A glutamate on a helix, flanked by a tyrosine and a nearby strand, marks this site on a plasmid stabilization protein from the Terrabacteria group. The binder is a nanobody. All structures and binding changes here are computed predictions, not observations.

Target: MNSYEIIVTPDAEADLYEIKNYIAKTLLVSDVALNYIRVIRNEMEKLSYMADSIAPVAREPWHSRGVRKISAKNFYIYYRPDEVSGRVYVLNVIYAKRDQLKVLNKMNLYD

Starting nanobody: QWQLVESGGGLVQAGGSLRLSCTASGRDVSEASLGWYRQTAGNEREWVAYIRRDGDTDYADSVKGRFTISRDNAKNTVYLQMNSLKPEDTAVYYCAALTREPLGGGYTRYKRSWGQGTPVTVSS

Folding the sequences together gives this model.
């Protein structure tokens, strides 16, 4: 299926807000932070046509539960396609150098 | 609300070219990412090409190097230039606009709005 409606969860929206604020505070340049978020959201738009093209993450139980990720800048966008509803849920946007198993263990899958 | 109208479809011989147009009303094409999809009978719509708000483009592997998507903000129109057409390109071509909107409860969605489609037939 390559015509998903993208649903961005509250956790993922909160992640983007935190990323924006961190970059703005660290670099003291708010327009750089906004451009960074724009790039991440542009990569997220690809899920509307390619959400099924990437295999689930290898680690169980998230593999069996259909959790997938794509890269955007230094971040992973974690998502779960639901073919029955025609929706893809964006679960979290996570800095790639964090402990991903720890992130996955706390992740709300909205299922 | 988006109104999207496709035009420029028709019958063309293999190796030929067509330019599809998607004219929007109700909203500006500069405010959204827009794309082209195509559909054959009994199958799902297949993504073909995409142009983002910032002008970045992306293409399905089956059309790379042959198709070009572009945007004219003054005419509120998105184009698909289709060159080196093959019989496998025969389909109804749909324009779609993708816009982000709030859903409440901290959710947002990217909603896709569709045109009515324009048929393209490529004869061998």
């Amino acid at each position: 299926m390559n015509s998903y409606e993208i649903i961005v969860t509250p956790d993922a929206e909160a992640d983007l807000y935190e990323i924006k604020n961190y970059i703005a505070k660290t670099l003291l340049v708010s327009d750089v932070a906004l451009n960074y978020i724009r790039v991440i959201r542009n990569e997220m738009e690809k899920l509307s046509y390619m959400a099924d093209s990437i295999a689930p993450v290898a680690r169980e139980p998230w593999h069996s539960r259909g959790v997938r990720k794509i890269s955007a800048k230094n971040f992973y966008i974690y998502y779960r396609p639901d073919e029955v509803s025609g929706r893809v849920y964006v679960l979290n946007v996570i800095y790639a150098k964090r402990d991903q198993l720890k992130v996955l263990n706390k992740m709300n899958l909205y299922d | 609300q988006w109104q999207l109208v496709e035009s420029g479809g028709g019958l063309v011989q293999a190796g030929g070219s067509l330019r599809l147009s998607c004219t929007a009303s109700g909203r500006d094409v500069s405010e959204a990412s827009l794309g082209w999809y195509r559909q054959t009978a009994g199958n799902e719509r297949e993504w073909v090409a995409y142009i983002r708000r910032d002008g970045d483009t992306d293409y399905a592997d089956s059309v790379k190097g042959r198709f070009t998507i572009s945007r004219d903000n003054a005419k509120n129109t998105v184009y698909l230039q289709m060159n080196s057409l093959k019989p496998e390109d025969t389909a109804v071509y749909y324009c779609a606009a993708l816009t982000r909107e709030p859903l409440g409860g901290g959710y947002t969605r990217y909603k896709r709005s569709w045109g009515q489609g324009t048929p393209v037939t490529v004869s061998s």

Numbering is sequential along each chain, not by an antibody scheme. Each candidate mutates the baseline, the best nanobody so far, and is compared with it.

Problem 1. In CDR3, T108 hydrogen-bonds to target E13 and pairs with V8 through the backbone, while R112 bonds to the backbone of target S3, Y4 and S48. What do T108M and R112T do?

Solution. The pair is predicted to bind better and becomes the baseline. M108 keeps the backbone bond and lies against target V8 and E13, while T112 only grazes S3. Neither mutation can be credited alone.

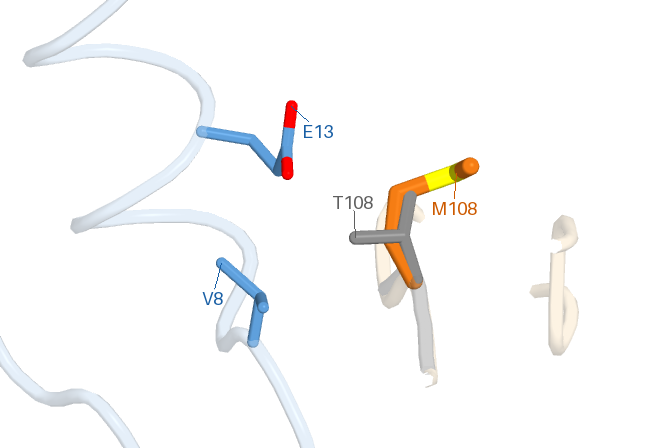
T108M beside target V8 and E13, with the old side chain gray, the new one orange and the target blue. Throughout, dashed lines are the polar contacts of just the one model drawn; the text follows the consensus of the predictions, so the two can differ.

Problem 2. In CDR3, L98 contacts target E45 and S48, and R109 forms a salt bridge with target E5. How do L98V and R109D fare?

Solution. The calculation strongly disfavors them. V98 loses its contacts and D109 puts negative charge beside target E5; either could be costly.

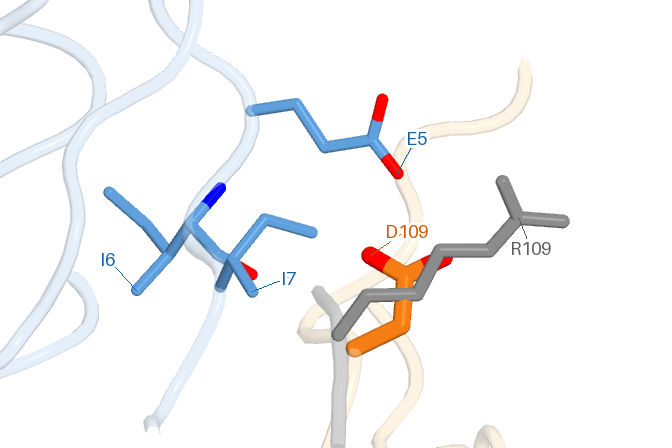
R109D beside target E5, I6 and I7.

Problem 3. In CDR3, G106 skims target V8, T9, P10 and E13. Binder Y110 pairs with the backbone of target I6 and rests against I6, V8 and E45. What follows from G106A and Y110G?

Solution. Predicted binding is far worse. The complex cannot be modelled reliably, so blaming the missing ring is only an inference.

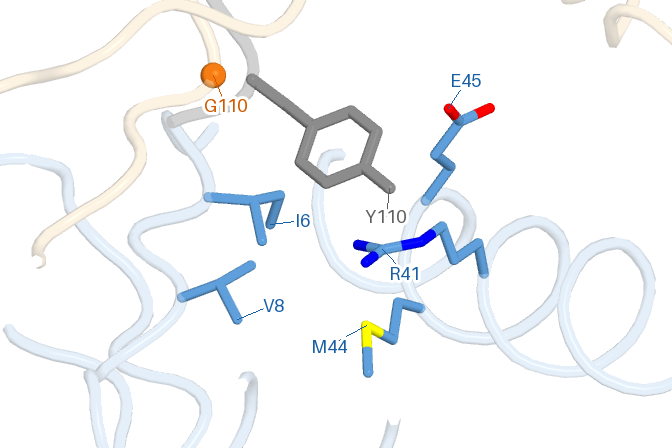
Y110G beside target I6, V8 and E45.

Problem 4. S33 in CDR1 hydrogen-bonds to target E45. R100 in CDR3 makes a salt bridge with target E13 and touches the like-charged R41. Do S33D and R100H help?

Solution. They are expected to reduce affinity greatly, and no dependable pose emerges. D33 may repel target E45, and histidine may forfeit the salt bridge.

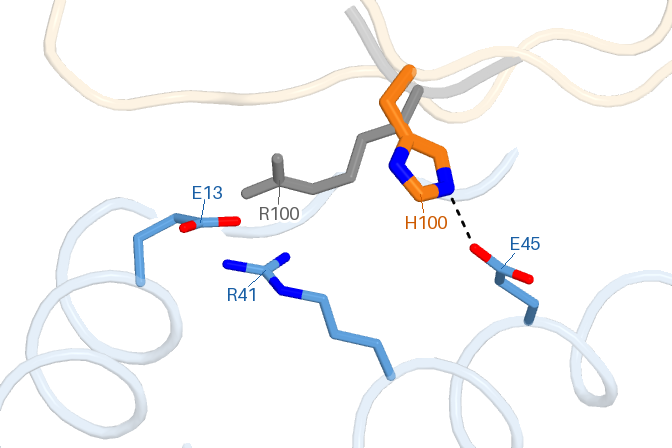
R100H beside target E13, R41 and E45.

Problem 5. R52 in CDR2 touches target N42, pairs its charge with E45 and hydrogen-bonds to Y49. What if R52D accompanies Y110R, which replaces the ring against target I6 and V8?

Solution. This candidate is predicted to bind far worse, with its placement uncertain. An acid near target E45 and a charge against nonpolar residues are both plausible causes.

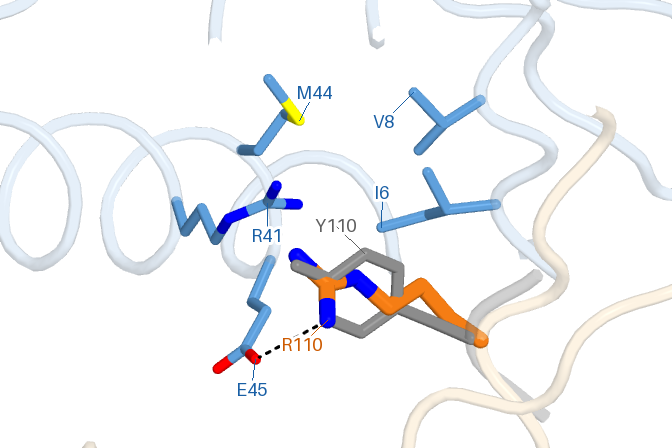
Y110R beside target I6, V8 and R41.

Problem 6. What does Y110N do alone, replacing the ring that contacts target I6, V8 and E45?

Solution. Predicted affinity falls sharply. N110 keeps its backbone bond and contact with target I6 but loses V8 and E45, suggesting that the ring's broad packing matters.

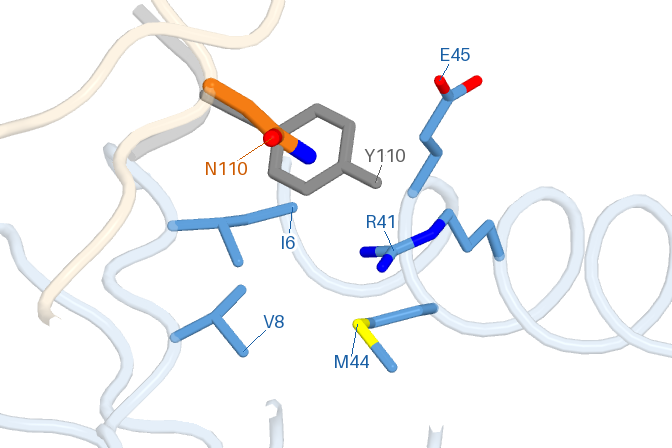
Y110N beside target I6, V8 and E45.

Problem 7. Y107 in CDR3 covers target I7, T9, P10 and the target's own Y110. How does Y107N compare?

Solution. It is predicted to bind worse. N107 reaches only target I7 and P10, probably being too small to span the patch.

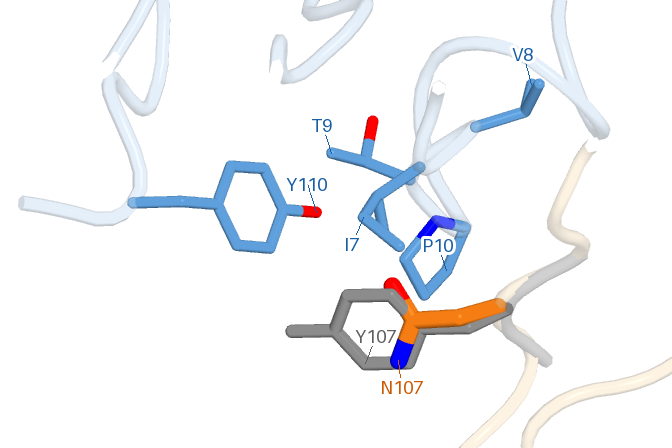
Y107N beside target I7, T9, P10 and Y110.

Problem 8. R52 and R109 form salt bridges with target E45 and E5, respectively. What comes of R52K and R109T?

Solution. The pair is disfavored by the calculation. K52 touches target N42 and the like-charged K46, while T109 hydrogen-bonds to target E5 and the I6 backbone. Repulsion or the lost bridges may be responsible.

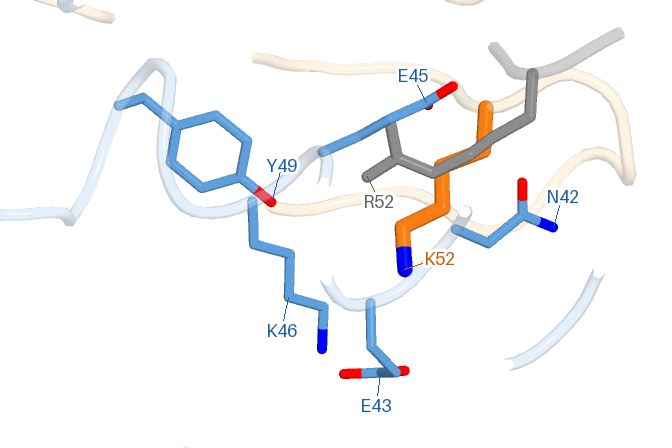
R52K beside target N42, E45, K46 and Y49.

Problem 9. R52 contacts target N42, E45 and Y49, and M108 lies against target V8 and E13. What about R52F with M108T?

Solution. These mutations are expected to enhance affinity, and both enter the baseline. F52 rests on target N42, E45 and K46, and T108 regains its bond to E13. Binder Y50 and Y110 gain hydrogen bonds to target E45 and R41, respectively. A neutral ring may suit this patch of mixed charge, though its effect is not isolated.

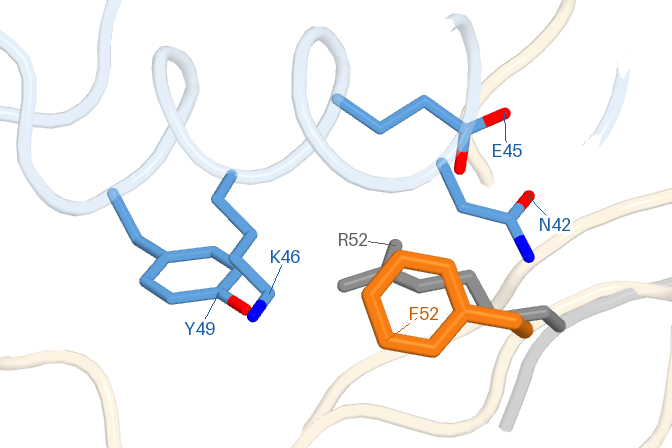
R52F beside target N42, E45 and K46.

Problem 10. S33 and CDR2's Y50 both hydrogen-bond to target E45, and Y50 also leans on E45 and Y49. How do S33N and Y50L fare?

Solution. Modelled binding is far worse. N33 still bonds to target E45, but L50 touches only Y49, and binder F52 also loses E45. Poorer enclosure of that glutamate may be the cause.

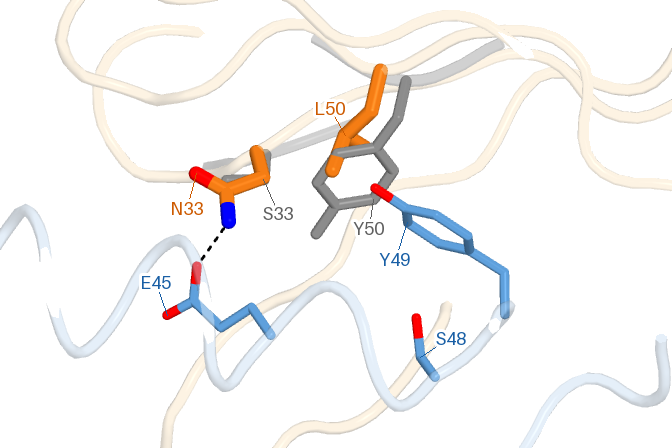
Y50L and S33N beside target E45, S48 and Y49.

Problem 11. G104 in CDR3 makes no lasting contact, while R109 bridges to target E5 and touches I7. What do G104S and R109I do?

Solution. Predicted binding is about the same, so the baseline stands. S104 stays free, I109 touches target I7, and framework E44 bonds to the target's M1 backbone. The salt bridge appears dispensable.

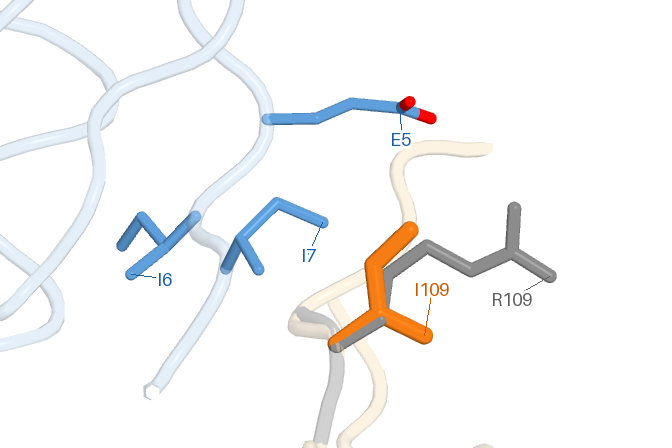
R109I beside target E5, I6 and I7.

Problem 12. T99 in CDR3 has no consistent target partner. Does T99S matter?

Solution. The calculation is essentially indifferent, and T99 stays. Serine also makes no stable contact, which probably explains the tie.

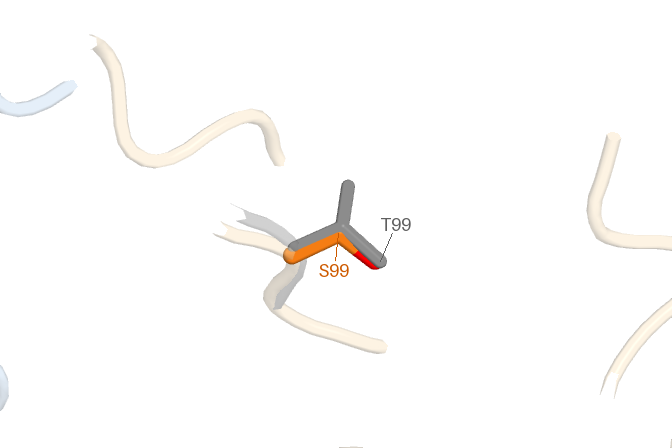
T99S, with no target residue near enough to draw.

Problem 13. S33 hydrogen-bonds to target E45. What happens with S33R?

Solution. It is expected to reduce affinity. R33 bonds to target S48 and the E45 backbone and touches Y49. However, binder Y50 loses its bond to target E45, F52 its packing there, and D54 its salt bridge with target R38. Arginine probably crowds its neighbours.

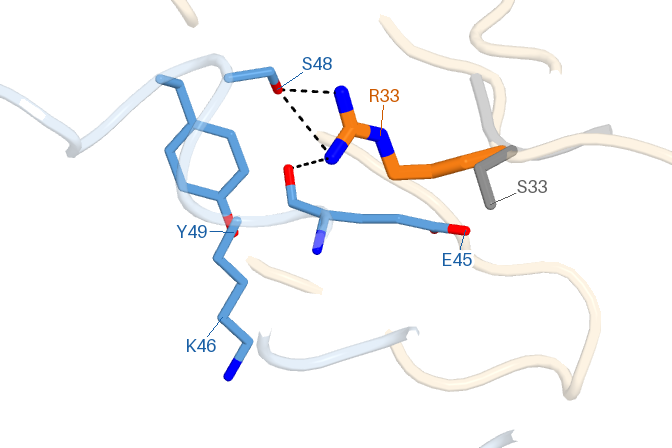
S33R beside target E45, S48 and Y49.

Problem 14. D58 in CDR2 hydrogen-bonds to target Y49, and binder Y110 now contacts target I6, V8, R41 and E45. How do D58Q and Y110N compare?

Solution. The candidate is predicted to bind worse. Q58 keeps the bond and adds packing against target K46 and Y49, but N110 holds only I6. The missing ring is again the likely cost.

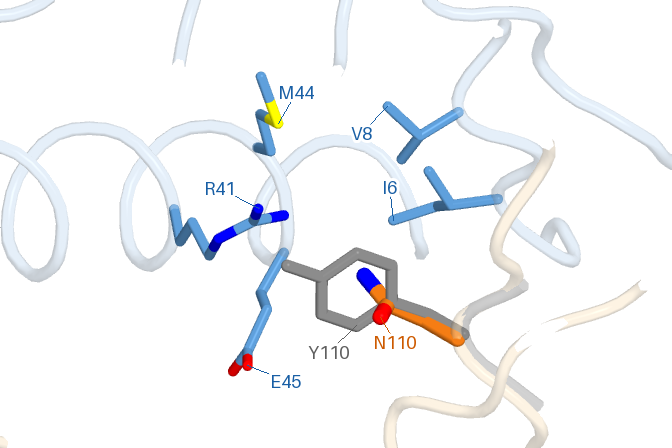
Y110N beside target I6, V8, R41 and E45.

Problem 15. T112 has no persistent contact with the target. What does T112I do?

Solution. The calculation favors it, and it joins the baseline. I112 lies against target E5 and makes a backbone hydrogen bond to it, while framework Y37 gains target S3 and Y49. Isoleucine suits extended strands and may steady this end of CDR3.

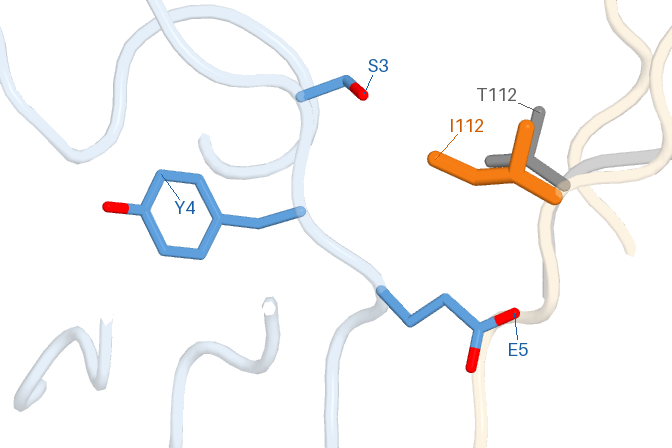
T112I beside target S3, Y4 and E5.

Problem 16. D58 touches and hydrogen-bonds to target Y49, and R100 rests against target R41. What follows from D58Y and R100K?

Solution. Expected affinity drops. Y58 contacts target K46 instead of Y49, and K100 stays near the positive R41 without packing. Either loss could explain it.

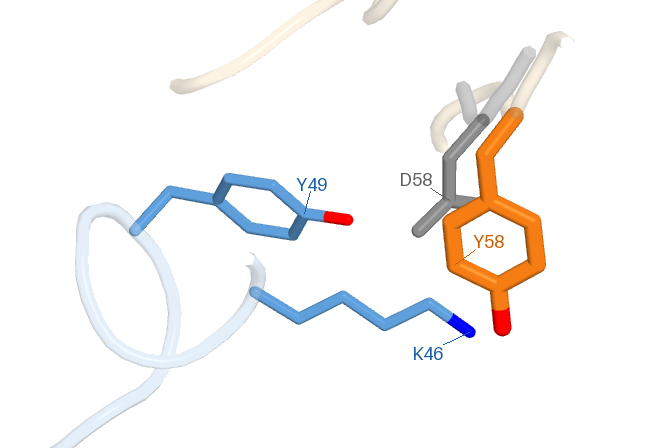
D58Y beside target K46 and Y49.

Problem 17. Y50 contacts target E45 and Y49, and R109 contacts target E5 and I7. How do Y50L and R109H fare?

Solution. Predicted binding hardly changes, and the baseline is kept. L50 retains only target Y49, while H109 hydrogen-bonds to target E5 and touches I7. This casts suspicion on S33N in Problem 10, although the backgrounds differ.

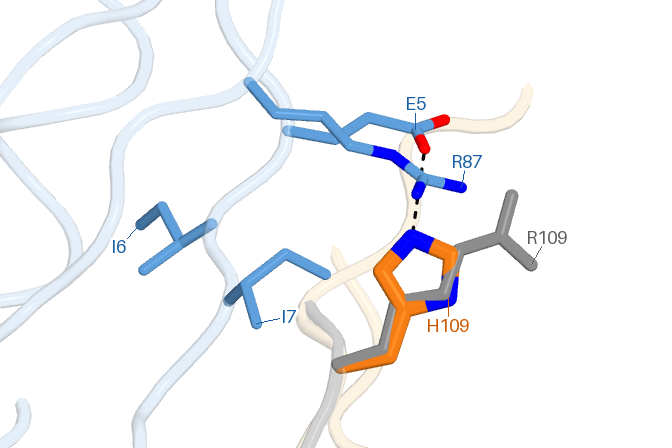
R109H beside target E5, I7 and R87.

The best candidate is that of Problem 15. It differs from the start by R52F and R112I and is predicted to bind far better, with a confidently modelled interface.

Final nanobody: QWQLVESGGGLVQAGGSLRLSCTASGRDVSEASLGWYRQTAGNEREWVAYIFRDGDTDYADSVKGRFTISRDNAKNTVYLQMNSLKPEDTAVYYCAALTREPLGGGYTRYKISWGQGTPVTVSS

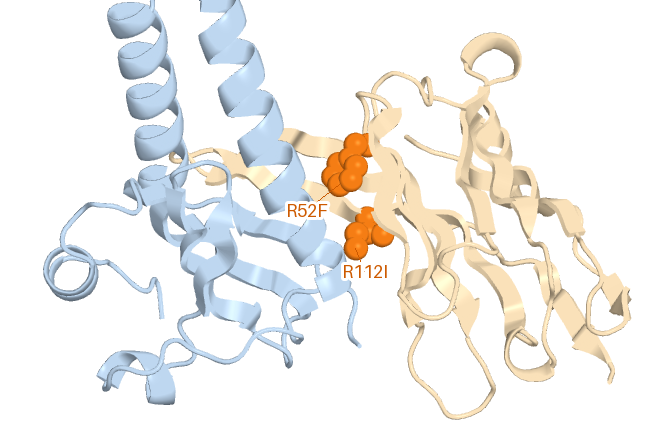
The final complex, with the target pale blue, the binder pale orange and side chains that differ from the start as orange spheres.

The predictions favor a CDR3 that runs along the target strand, with backbone bonds from binder positions 108, 110 and 112 to target V8, I6 and E5. They prefer tyrosine at binder 107 and especially 110, and isoleucine over threonine at 112. Around target E45 and Y49, they favor a small serine at 33 and, on the evidence of paired mutations only, phenylalanine at 52, aspartate at 58 and leucine at 98.

Binder positions 50, 99, 104 and 109 appear more tolerant. The changes to avoid, by these calculations, are removing the ring at 107 or 110, enlarging residue 33, and probably placing acids opposite target E5 or E45.